# Editing a helical minibinder against Sentan

Target, Sentan: MCGCRASVPSTKHYSVNPAPTTRSPPAAAGMPKRIPIAKQLASIKALEKGSDLEKAFATAALVYNNSADPEGKLSKAETKSLLQTQFSRFIQGQENKPKYQEMISALDEEPEKKIDFEDFMISLVSLALLSDLLQEIKNVKSTK

Starting minibinder: GGSSEAEIAEIDRKIRITESELADAYAALDRNEARVEAAEDPDRALSEEEQADVQSAMYSIAMLSILLYFLRREKRRRQ

A model of the two together, with the target as the first chain:
Amino acid sequence: MCGCRASVPSTKHYSVNPAPTTRSPPAAAGMPKRIPIAKQLASIKALEKGSDLEKAFATAALVYNNSADPEGKLSKAETKSLLQTQFSRFIQGQENKPKYQEMISALDEEPEKKIDFEDFMISLVSLALLSDLLQEIKNVKSTK
Amino acid sequence: GGSSEAEIAEIDRKIRITESELADAYAALDRNEARVEAAEDPDRALSEEEQADVQSAMYSIAMLSILLYFLRREKRRRQ
């Protein structure tokens, strides 16, 4: 008899409260410091057949949540660190370029200010667009 | 450059390389998933080195998926 969990749904926690987006359970609200590794792996595998952006968003969300605070936010300093340590292949060759330096400077302004996942993704995509990997795409020409 | 045929072929080559790297990253996750599933304690199933490999593969998937999106978008733009 013991060992019953709150599987009985007296879950009035969800008063139909219209601010579900501010308390979105799938988002970062109230998440623990780290998602268990088994769940991380299952989530990524489930999206292996997804579109490019579905994979990119889902995987970026997992790495973001590994670093986010309990309210699902990162500071600008933490965002900078995550981009520089975990997406360093986008940074290779860019360290002295003005657009990269401008992006990093924007993150250095108010470094303790918190950003959300959407702003993090904008930063990540901006970094990718500046990278040598994507510059090679833009510069593809006939070699003859 | 005027002709887009050779340029599209080069973009396709980059797409295939990126797809191969993405498949390698998924294969790395699959190997570690099997180890986690077999473990008595999933939270301790992976060594520090294996955990770093999983994190590296996850970052690669995110990065390569972004790159692949832009490669395919650029291919469409030139068609």

All structures and outcomes described here were predicted by computation, and none was measured in an experiment.

## Round 1

The binder received two edits, glutamate 33 to tyrosine in helix 1 and leucine 68 to histidine in helix 2. Glu33 had touched Sentan's Leu41 and formed a salt bridge with its Lys45, while Leu68 lay against target Asp52.

The calculation strongly disfavored the pair, so the starting design remained the parent. Tyr33 met target Leu41, Ala42 and Lys45, and His68 hydrogen-bonded to Asp52. These contacts may have been poor compensation for the lost charge pairing.

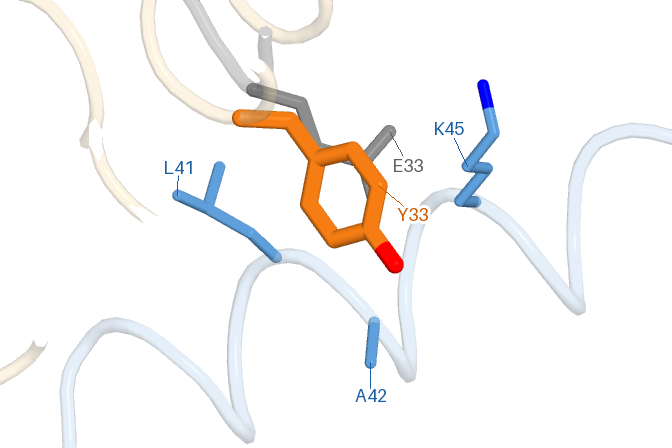
Glutamate 33 to tyrosine, with the old side chain in gray, the new one in orange and target Leu41, Ala42 and Lys45 in blue. In every panel, a dashed line is a polar contact in that particular model; the text follows the consensus of the predictions, so the two can differ.

## Round 2

Both edits fell in helix 1: glutamate 21 to isoleucine and glutamate 33 to aspartate. Glu21 had only grazed target Arg89, whereas Glu33 reached target Leu41 and Lys45.

This variant ranked far lower and was dropped. It could not be placed reliably on Sentan. Aspartate keeps the charge but may be too short to reach Lys45, although the edit at position 21 could also have been responsible.

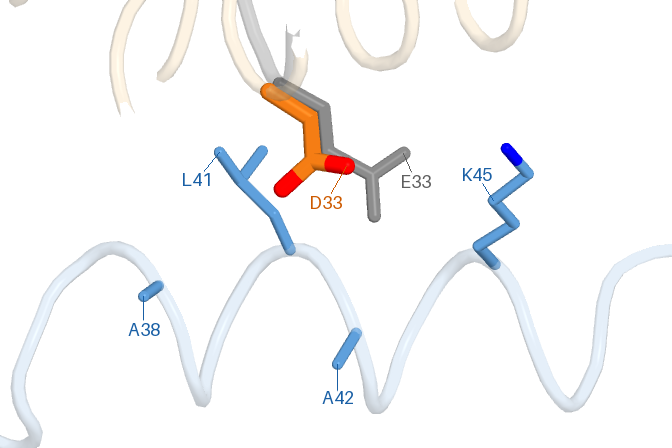
Glutamate 33 to aspartate, overlaid on the parent's pose beside target Ala38, Leu41, Ala42 and Lys45.

## Round 3

In helix 2, glutamine 55 to arginine was combined with leucine 67 to tryptophan. Gln55 had hydrogen-bonded to target Asn66, and Leu67 had rested on target Leu133.

The combination was predicted to be damaging and was not kept. Trp67 still met Leu133, but Arg55 hardly reached Asn66, and binder Met58 traded target Val63 for Gln40. The larger side chains apparently offered little in return for the missing hydrogen bond.

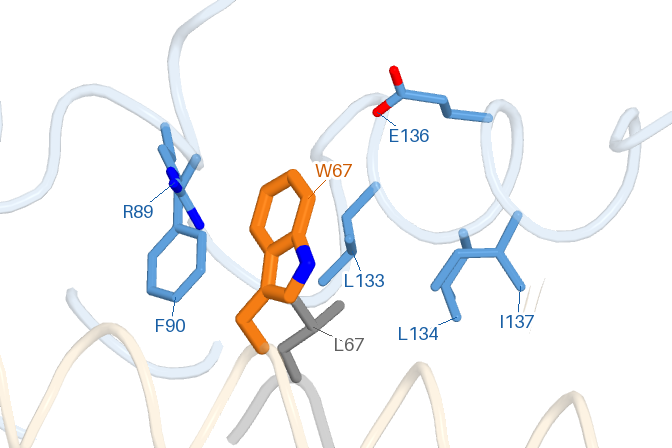
Leucine 67 to tryptophan, near target Phe90, Leu133, Leu134 and Ile137.

## Round 4

This round changed glutamine 55 to serine and serine 65 to leucine, both in helix 2. Gln55 had bonded to Sentan's Asn66, and Ser65 had sat against its Lys55 and Ala56.

The variant ranked far below the parent. Ser55 found no lasting partner, while Leu65 kept the same neighbors. Some contacts appeared elsewhere, but binder Asp30 lost its salt bridge to target Lys45, and binder Tyr26 and Ala62 left target Glu48 and Phe87, respectively. Extra bulk at position 65 may have shifted the whole binder.

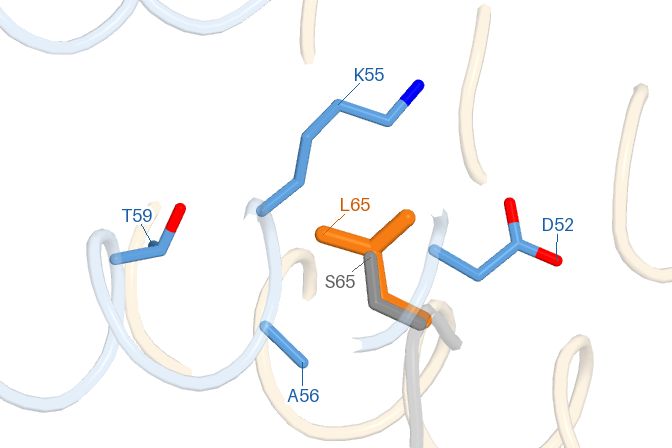
Serine 65 to leucine, with target Asp52, Lys55, Ala56 and Thr59.

## Round 5

Aspartate 43 to alanine, in the binder's loop, accompanied serine 65 to tyrosine. Asp43 had brushed target Pro36, and Ser65 had faced target Lys55 and Ala56.

These edits were strongly disfavored and were discarded. Ala43 made no steady contact, and Tyr65 gained no partners. Binder Tyr26 and Ala62 lost the same contacts as in round 4, suggesting that position 65 had little room for a large side chain.

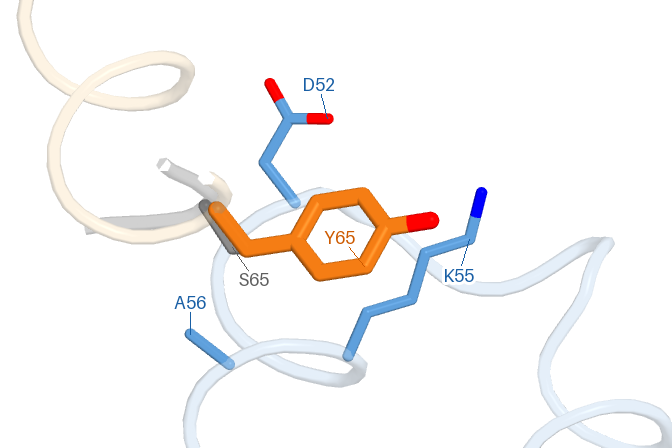
Serine 65 to tyrosine, beside target Asp52, Lys55 and Ala56.

## Round 6

Helix 1 was edited from aspartate 30 to tyrosine and from valine 36 to alanine. Asp30 had formed a salt bridge with target Lys45, and Val36 had covered target Ile37, Ala38 and Leu41.

The change was predicted to be severely damaging, and the parent stood. No dependable bound arrangement emerged. Removing a charge pair while trimming a hydrophobic contact plausibly loosened this end of the helix.

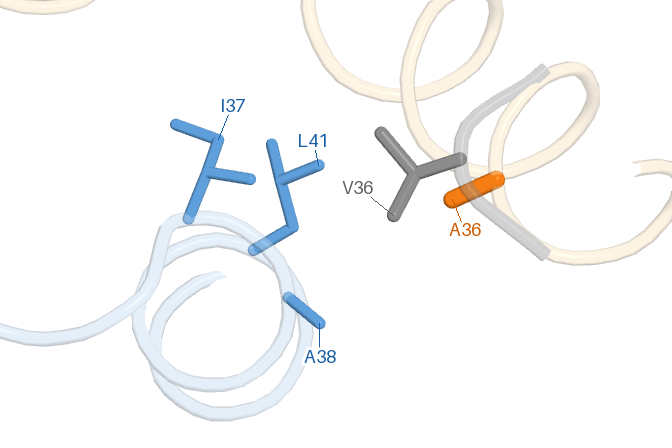
Valine 36 to alanine, superimposed on the parent's pose with target Ile37, Ala38 and Leu41.

## Round 7

The edits were lysine 14 to leucine in helix 1 and leucine 67 to isoleucine in helix 2. Lys14 had made a salt bridge with target Glu136, and Leu67 had touched target Leu133.

The calculation favored this variant, which became the parent. Ile67 reached target Phe90 as well as Leu133, while Leu14 only skimmed target Val140. Binder Met58 gained target Thr59, and binder Glu33 left target Leu41. Isoleucine branches closer to the backbone and may have fitted this hydrophobic patch better, but neither edit was tested alone.

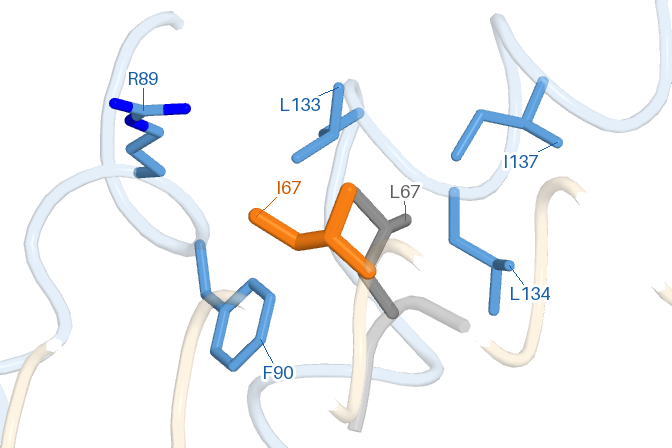
Leucine 67 to isoleucine, among target Arg89, Phe90, Leu133, Leu134 and Ile137.

## Round 8

Glutamine 55 to arginine was paired with isoleucine 67 to leucine in helix 2. Gln55 had hydrogen-bonded to target Asn66, and Ile67 had spanned target Phe90 and Leu133.

The result ranked much lower and was set aside. Arg55 made only glancing contact with Asn66, Leu67 lost Phe90, and binder Met58 again left target Val63. Together with rounds 3 and 4, this suggested that glutamine's length and amide group suited Asn66.

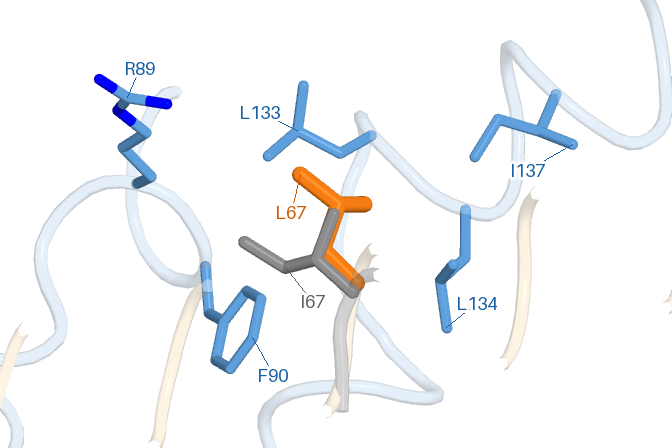
Isoleucine 67 to leucine, near target Phe90, Leu133, Leu134 and Ile137.

## Round 9

This round took aspartate 43 to phenylalanine in the loop and methionine 58 to threonine in helix 2. Asp43 had lain at the edge of target Pro36 and Ile37, while Met58 nestled among target Ile44, Thr59 and Val63.

The pair was heavily disfavored and was not carried forward. Its position on Sentan was uncertain. A short, polar threonine probably could not fill the largely hydrophobic site that methionine had occupied, though the loop edit may have contributed.

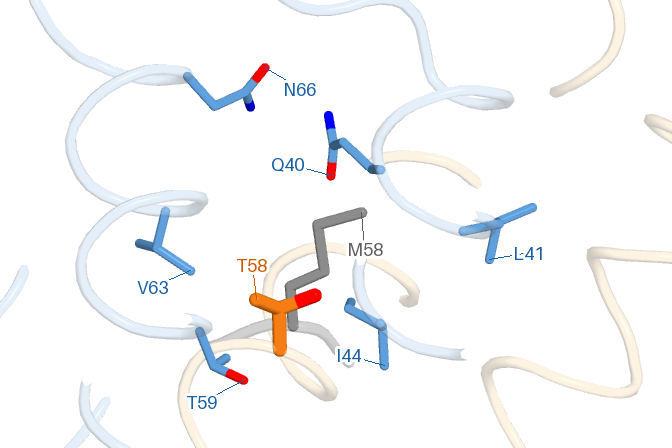
Methionine 58 to threonine, with target Leu41, Ile44, Thr59 and Val63.

## Round 10

Helix 2 received isoleucine 67 to serine and arginine 72 to proline. Ile67 had contacted target Phe90 and Leu133, and Arg72 had formed a salt bridge with target Asp52.

Predicted to be very damaging, these edits were dropped. The calculation gave no trustworthy complex. Serine removes hydrophobic surface, and proline both removes the charge and tends to break helices, so either could have explained the result.

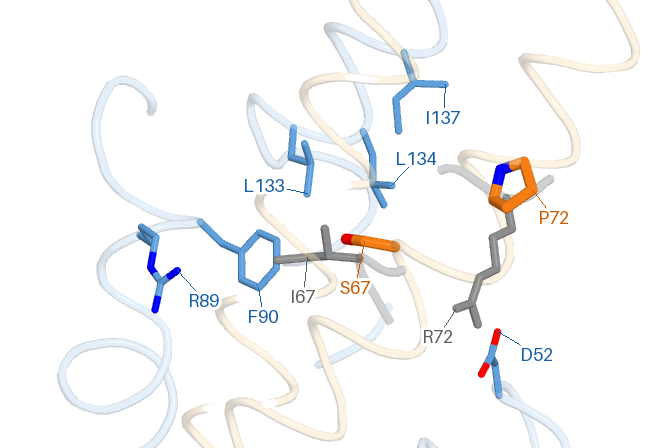
Isoleucine 67 to serine and arginine 72 to proline, with target Asp52, Phe90 and Leu133.

## Round 11

Proline 42 to glutamate in the loop came with arginine 72 to histidine in helix 2. Pro42 had lightly touched target Ile37 and Ala38, and Arg72 had paired with target Asp52.

The variant fell far below the parent in rank, with no well-defined placement. Histidine, shorter and mostly neutral, was unlikely to sustain the salt bridge. Losing proline may also have made the loop more flexible.

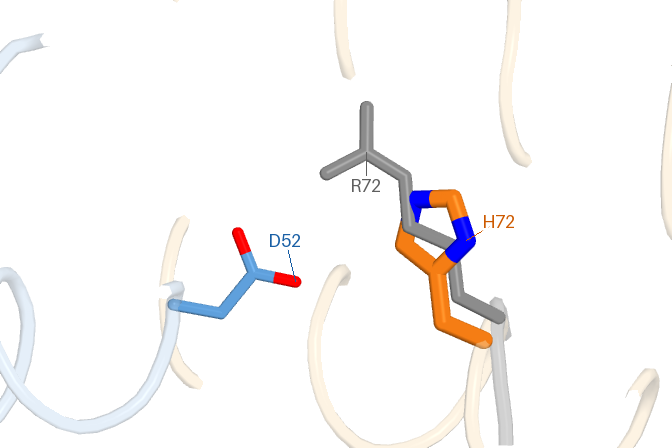
Arginine 72 to histidine, next to target Asp52.

## Round 12

Two neighbors on helix 1 changed, tyrosine 26 to asparagine and leucine 29 to methionine. Tyr26 had leaned on Sentan's Ile44 and Glu48, and Leu29 on its Leu41 and Ile44.

The calculation strongly disfavored the variant, leaving the parent in place. New contacts could not be assigned reliably. A small amide and a more flexible chain may have covered the hydrophobic surface around Ile44 poorly.

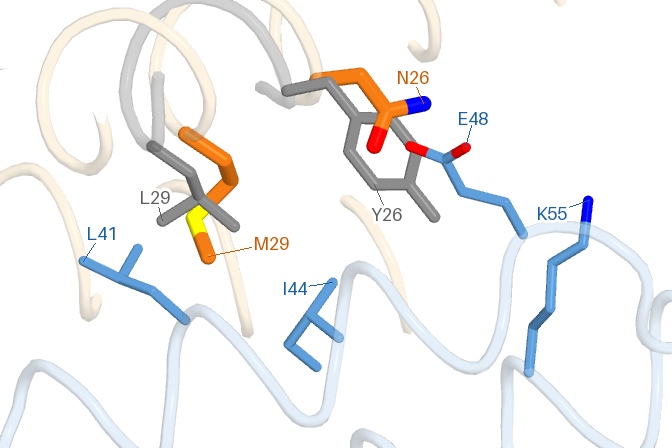
Leucine 29 to methionine and tyrosine 26 to asparagine, with target Leu41, Ile44, Glu48 and Lys55.

## Round 13

Tyrosine 26 to isoleucine and methionine 58 to isoleucine altered one site on each helix. Both old residues had touched target Ile44, with Tyr26 also meeting target Glu48 and Met58 meeting target Thr59 and Val63.

This design ranked far lower and was discarded. No convincing pose was found, so contacts could not explain the result. Possibly the shorter isoleucines left Ile44 less well enclosed.

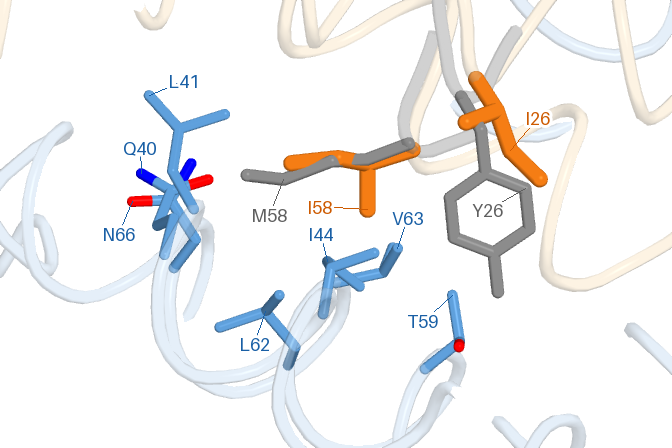
Methionine 58 to isoleucine and tyrosine 26 to isoleucine, around target Ile44, Thr59, Leu62 and Val63.

## Round 14

Glutamate 21 to tyrosine in helix 1 was combined with methionine 58 to phenylalanine in helix 2. In this parent, Glu21 had formed a salt bridge with target Arg89, and Met58 had touched target Ile44, Thr59 and Val63.

The pair was predicted to be advantageous and gave the new parent. Phe58 kept methionine's partners and added target Gln40, Leu41 and Leu62. Tyr21 settled against target Leu133, and binder Ser56 gained a hydrogen bond to target Gln86. Fuller hydrophobic packing probably outweighed the lost salt bridge, though each ring's share was unknown.

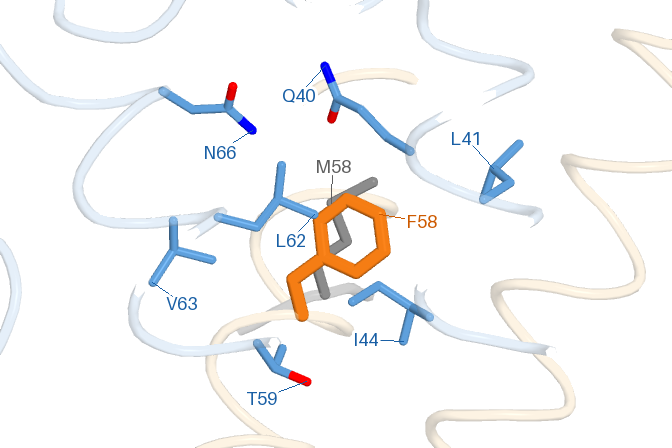
Methionine 58 to phenylalanine, among target Gln40, Leu41, Ile44, Thr59, Leu62 and Val63.

## Round 15

Adjacent helix 2 residues changed, phenylalanine 58 to isoleucine and tyrosine 59 to isoleucine. Phe58 had filled the site around target Ile44 and Leu62. Tyr59 had contacted Sentan's Val63, Leu82, Gln86 and Phe87 and hydrogen-bonded to its Ser67.

The variant ranked lower and was not kept. Ile58 retained only target Ile44, Leu62 and Val63, Ile59 lost Leu82 and Ser67, and binder Gln55 parted from target Asn66. Isoleucine seemed too short to replace the rings, and it lacks tyrosine's hydroxyl.

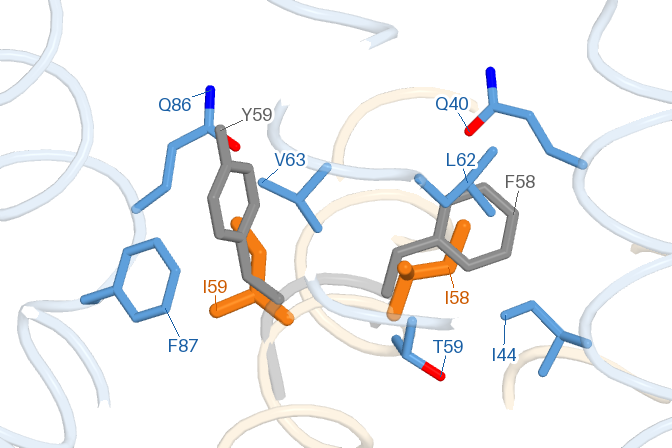
Phenylalanine 58 to isoleucine and tyrosine 59 to isoleucine, with target Ile44, Leu62, Val63, Gln86 and Phe87.

## Round 16

The edits were leucine 29 to valine in helix 1 and aspartate 43 to methionine in the loop. Leu29 had lain across target Leu41, Ile44 and Lys45, while Asp43 just reached target Pro36.

They were predicted to be tolerated, with no clear gain, so the parent stayed. Val29 only brushed Leu41 and Ile44, and Met43 had no stable partner. Binder Asn32 picked up Leu41, perhaps offsetting the lost packing.

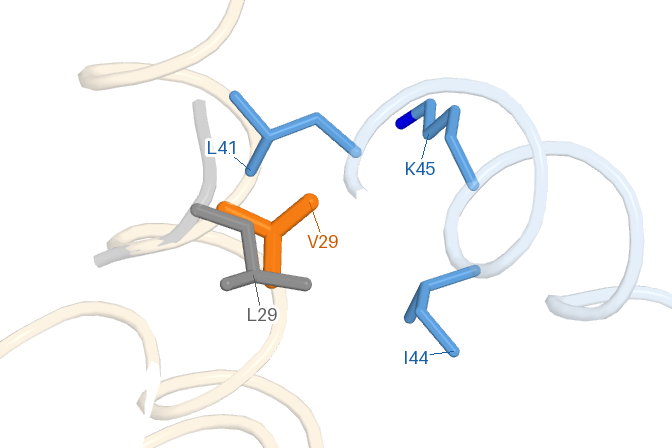
Leucine 29 to valine, beside target Leu41, Ile44 and Lys45.

## Round 17

Helix 2 was edited from methionine 63 to phenylalanine and from isoleucine 66 to leucine. Met63 had contacted target Phe87, Phe90, Leu124, Leu127 and Ala128, and Ile66 had met target Met121, Leu124, Val125 and Ala128.

The variant ranked about level with the parent, which was retained. Those contacts all persisted, with Phe63 adding target Ser131, Leu66 adding target Ala56 and binder Tyr21 reaching target Phe90. This hydrophobic region appeared to accept different shapes without rewarding extra contact.

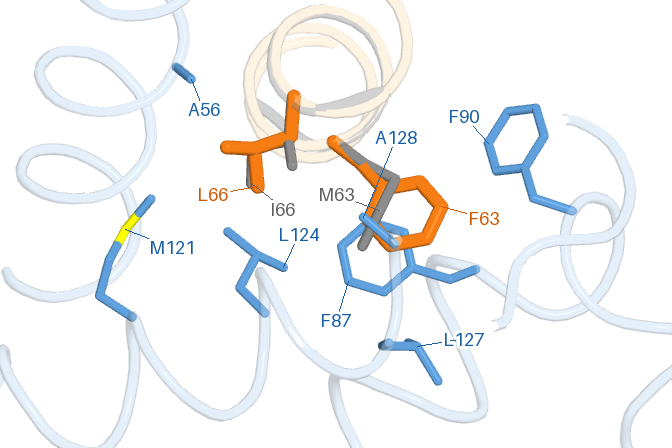
Methionine 63 to phenylalanine and isoleucine 66 to leucine, with target Ala56, Phe87, Phe90, Leu124 and Ala128.

## Round 18

Leucine 14 to lysine in helix 1 accompanied isoleucine 66 to leucine in helix 2. Leu14 had touched target Glu136, and Ile66 had rested on target Met121, Leu124, Val125 and Ala128.

The calculation neither favored nor disfavored the pair, and the parent was unchanged. Lys14 regained the Glu136 salt bridge and met target Leu133 and Ile137, while Leu66 again added target Ala56. Binder Tyr21 lost Leu133 and binder Arg78 lost its packing against target Val140, so gains and losses may have cancelled.

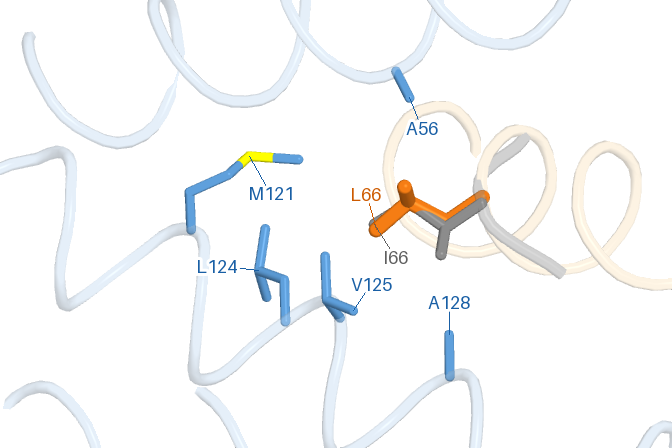
Isoleucine 66 to leucine, among target Ala56, Met121, Leu124, Val125 and Ala128.

## The resulting design

The best design came from round 14: GGSSEAEIAEIDRLIRITESYLADAYAALDRNEARVEAAEDPDRALSEEEQADVQSAFYSIAMLSIILYFLRREKRRRQ

It carried lysine 14 to leucine, glutamate 21 to tyrosine, methionine 58 to phenylalanine and leucine 67 to isoleucine. It ranked far higher than the start, and its interface was predicted with confidence.

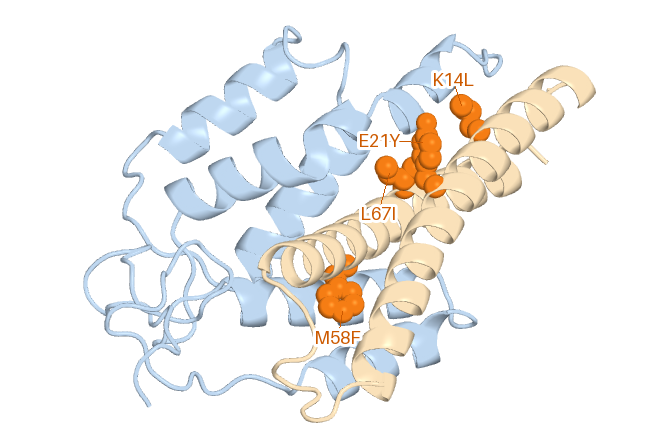
The whole final complex, with Sentan in pale blue, the binder in pale orange and side chains that differ from the start as orange spheres.

## What the predictions favored against Sentan

Because edits came in pairs, preferences at single positions remain inferences. The predictions favored a hydrophobic face on binder helix 2, with aromatic rings at 58 and 59: Phe58 near target Ile44 and Leu62, and Tyr59 reaching target Phe87 and Ser67. Isoleucine suited position 67, finally lying against target Ala128, Leu133 and Leu134. Positions 63 and 66 accepted other hydrophobic residues.

On helix 1, the favored design had Tyr21 against target Leu133, Tyr26 over target Ile44 and Val36 beside target Ile37. Position 14 tolerated leucine or lysine, and position 29 leucine or valine. Around this core, the predictions favored keeping acidic residues at binder 30 and 33 for target Lys45, glutamine at 55 for target Asn66 and arginine at 72 for target Asp52.

They argued against breaking those polar pairs, putting bulk in place of binder Ser65, shortening the side chains at 26, 58 or 59, and introducing proline into helix 2 or polar residues into its hydrophobic core.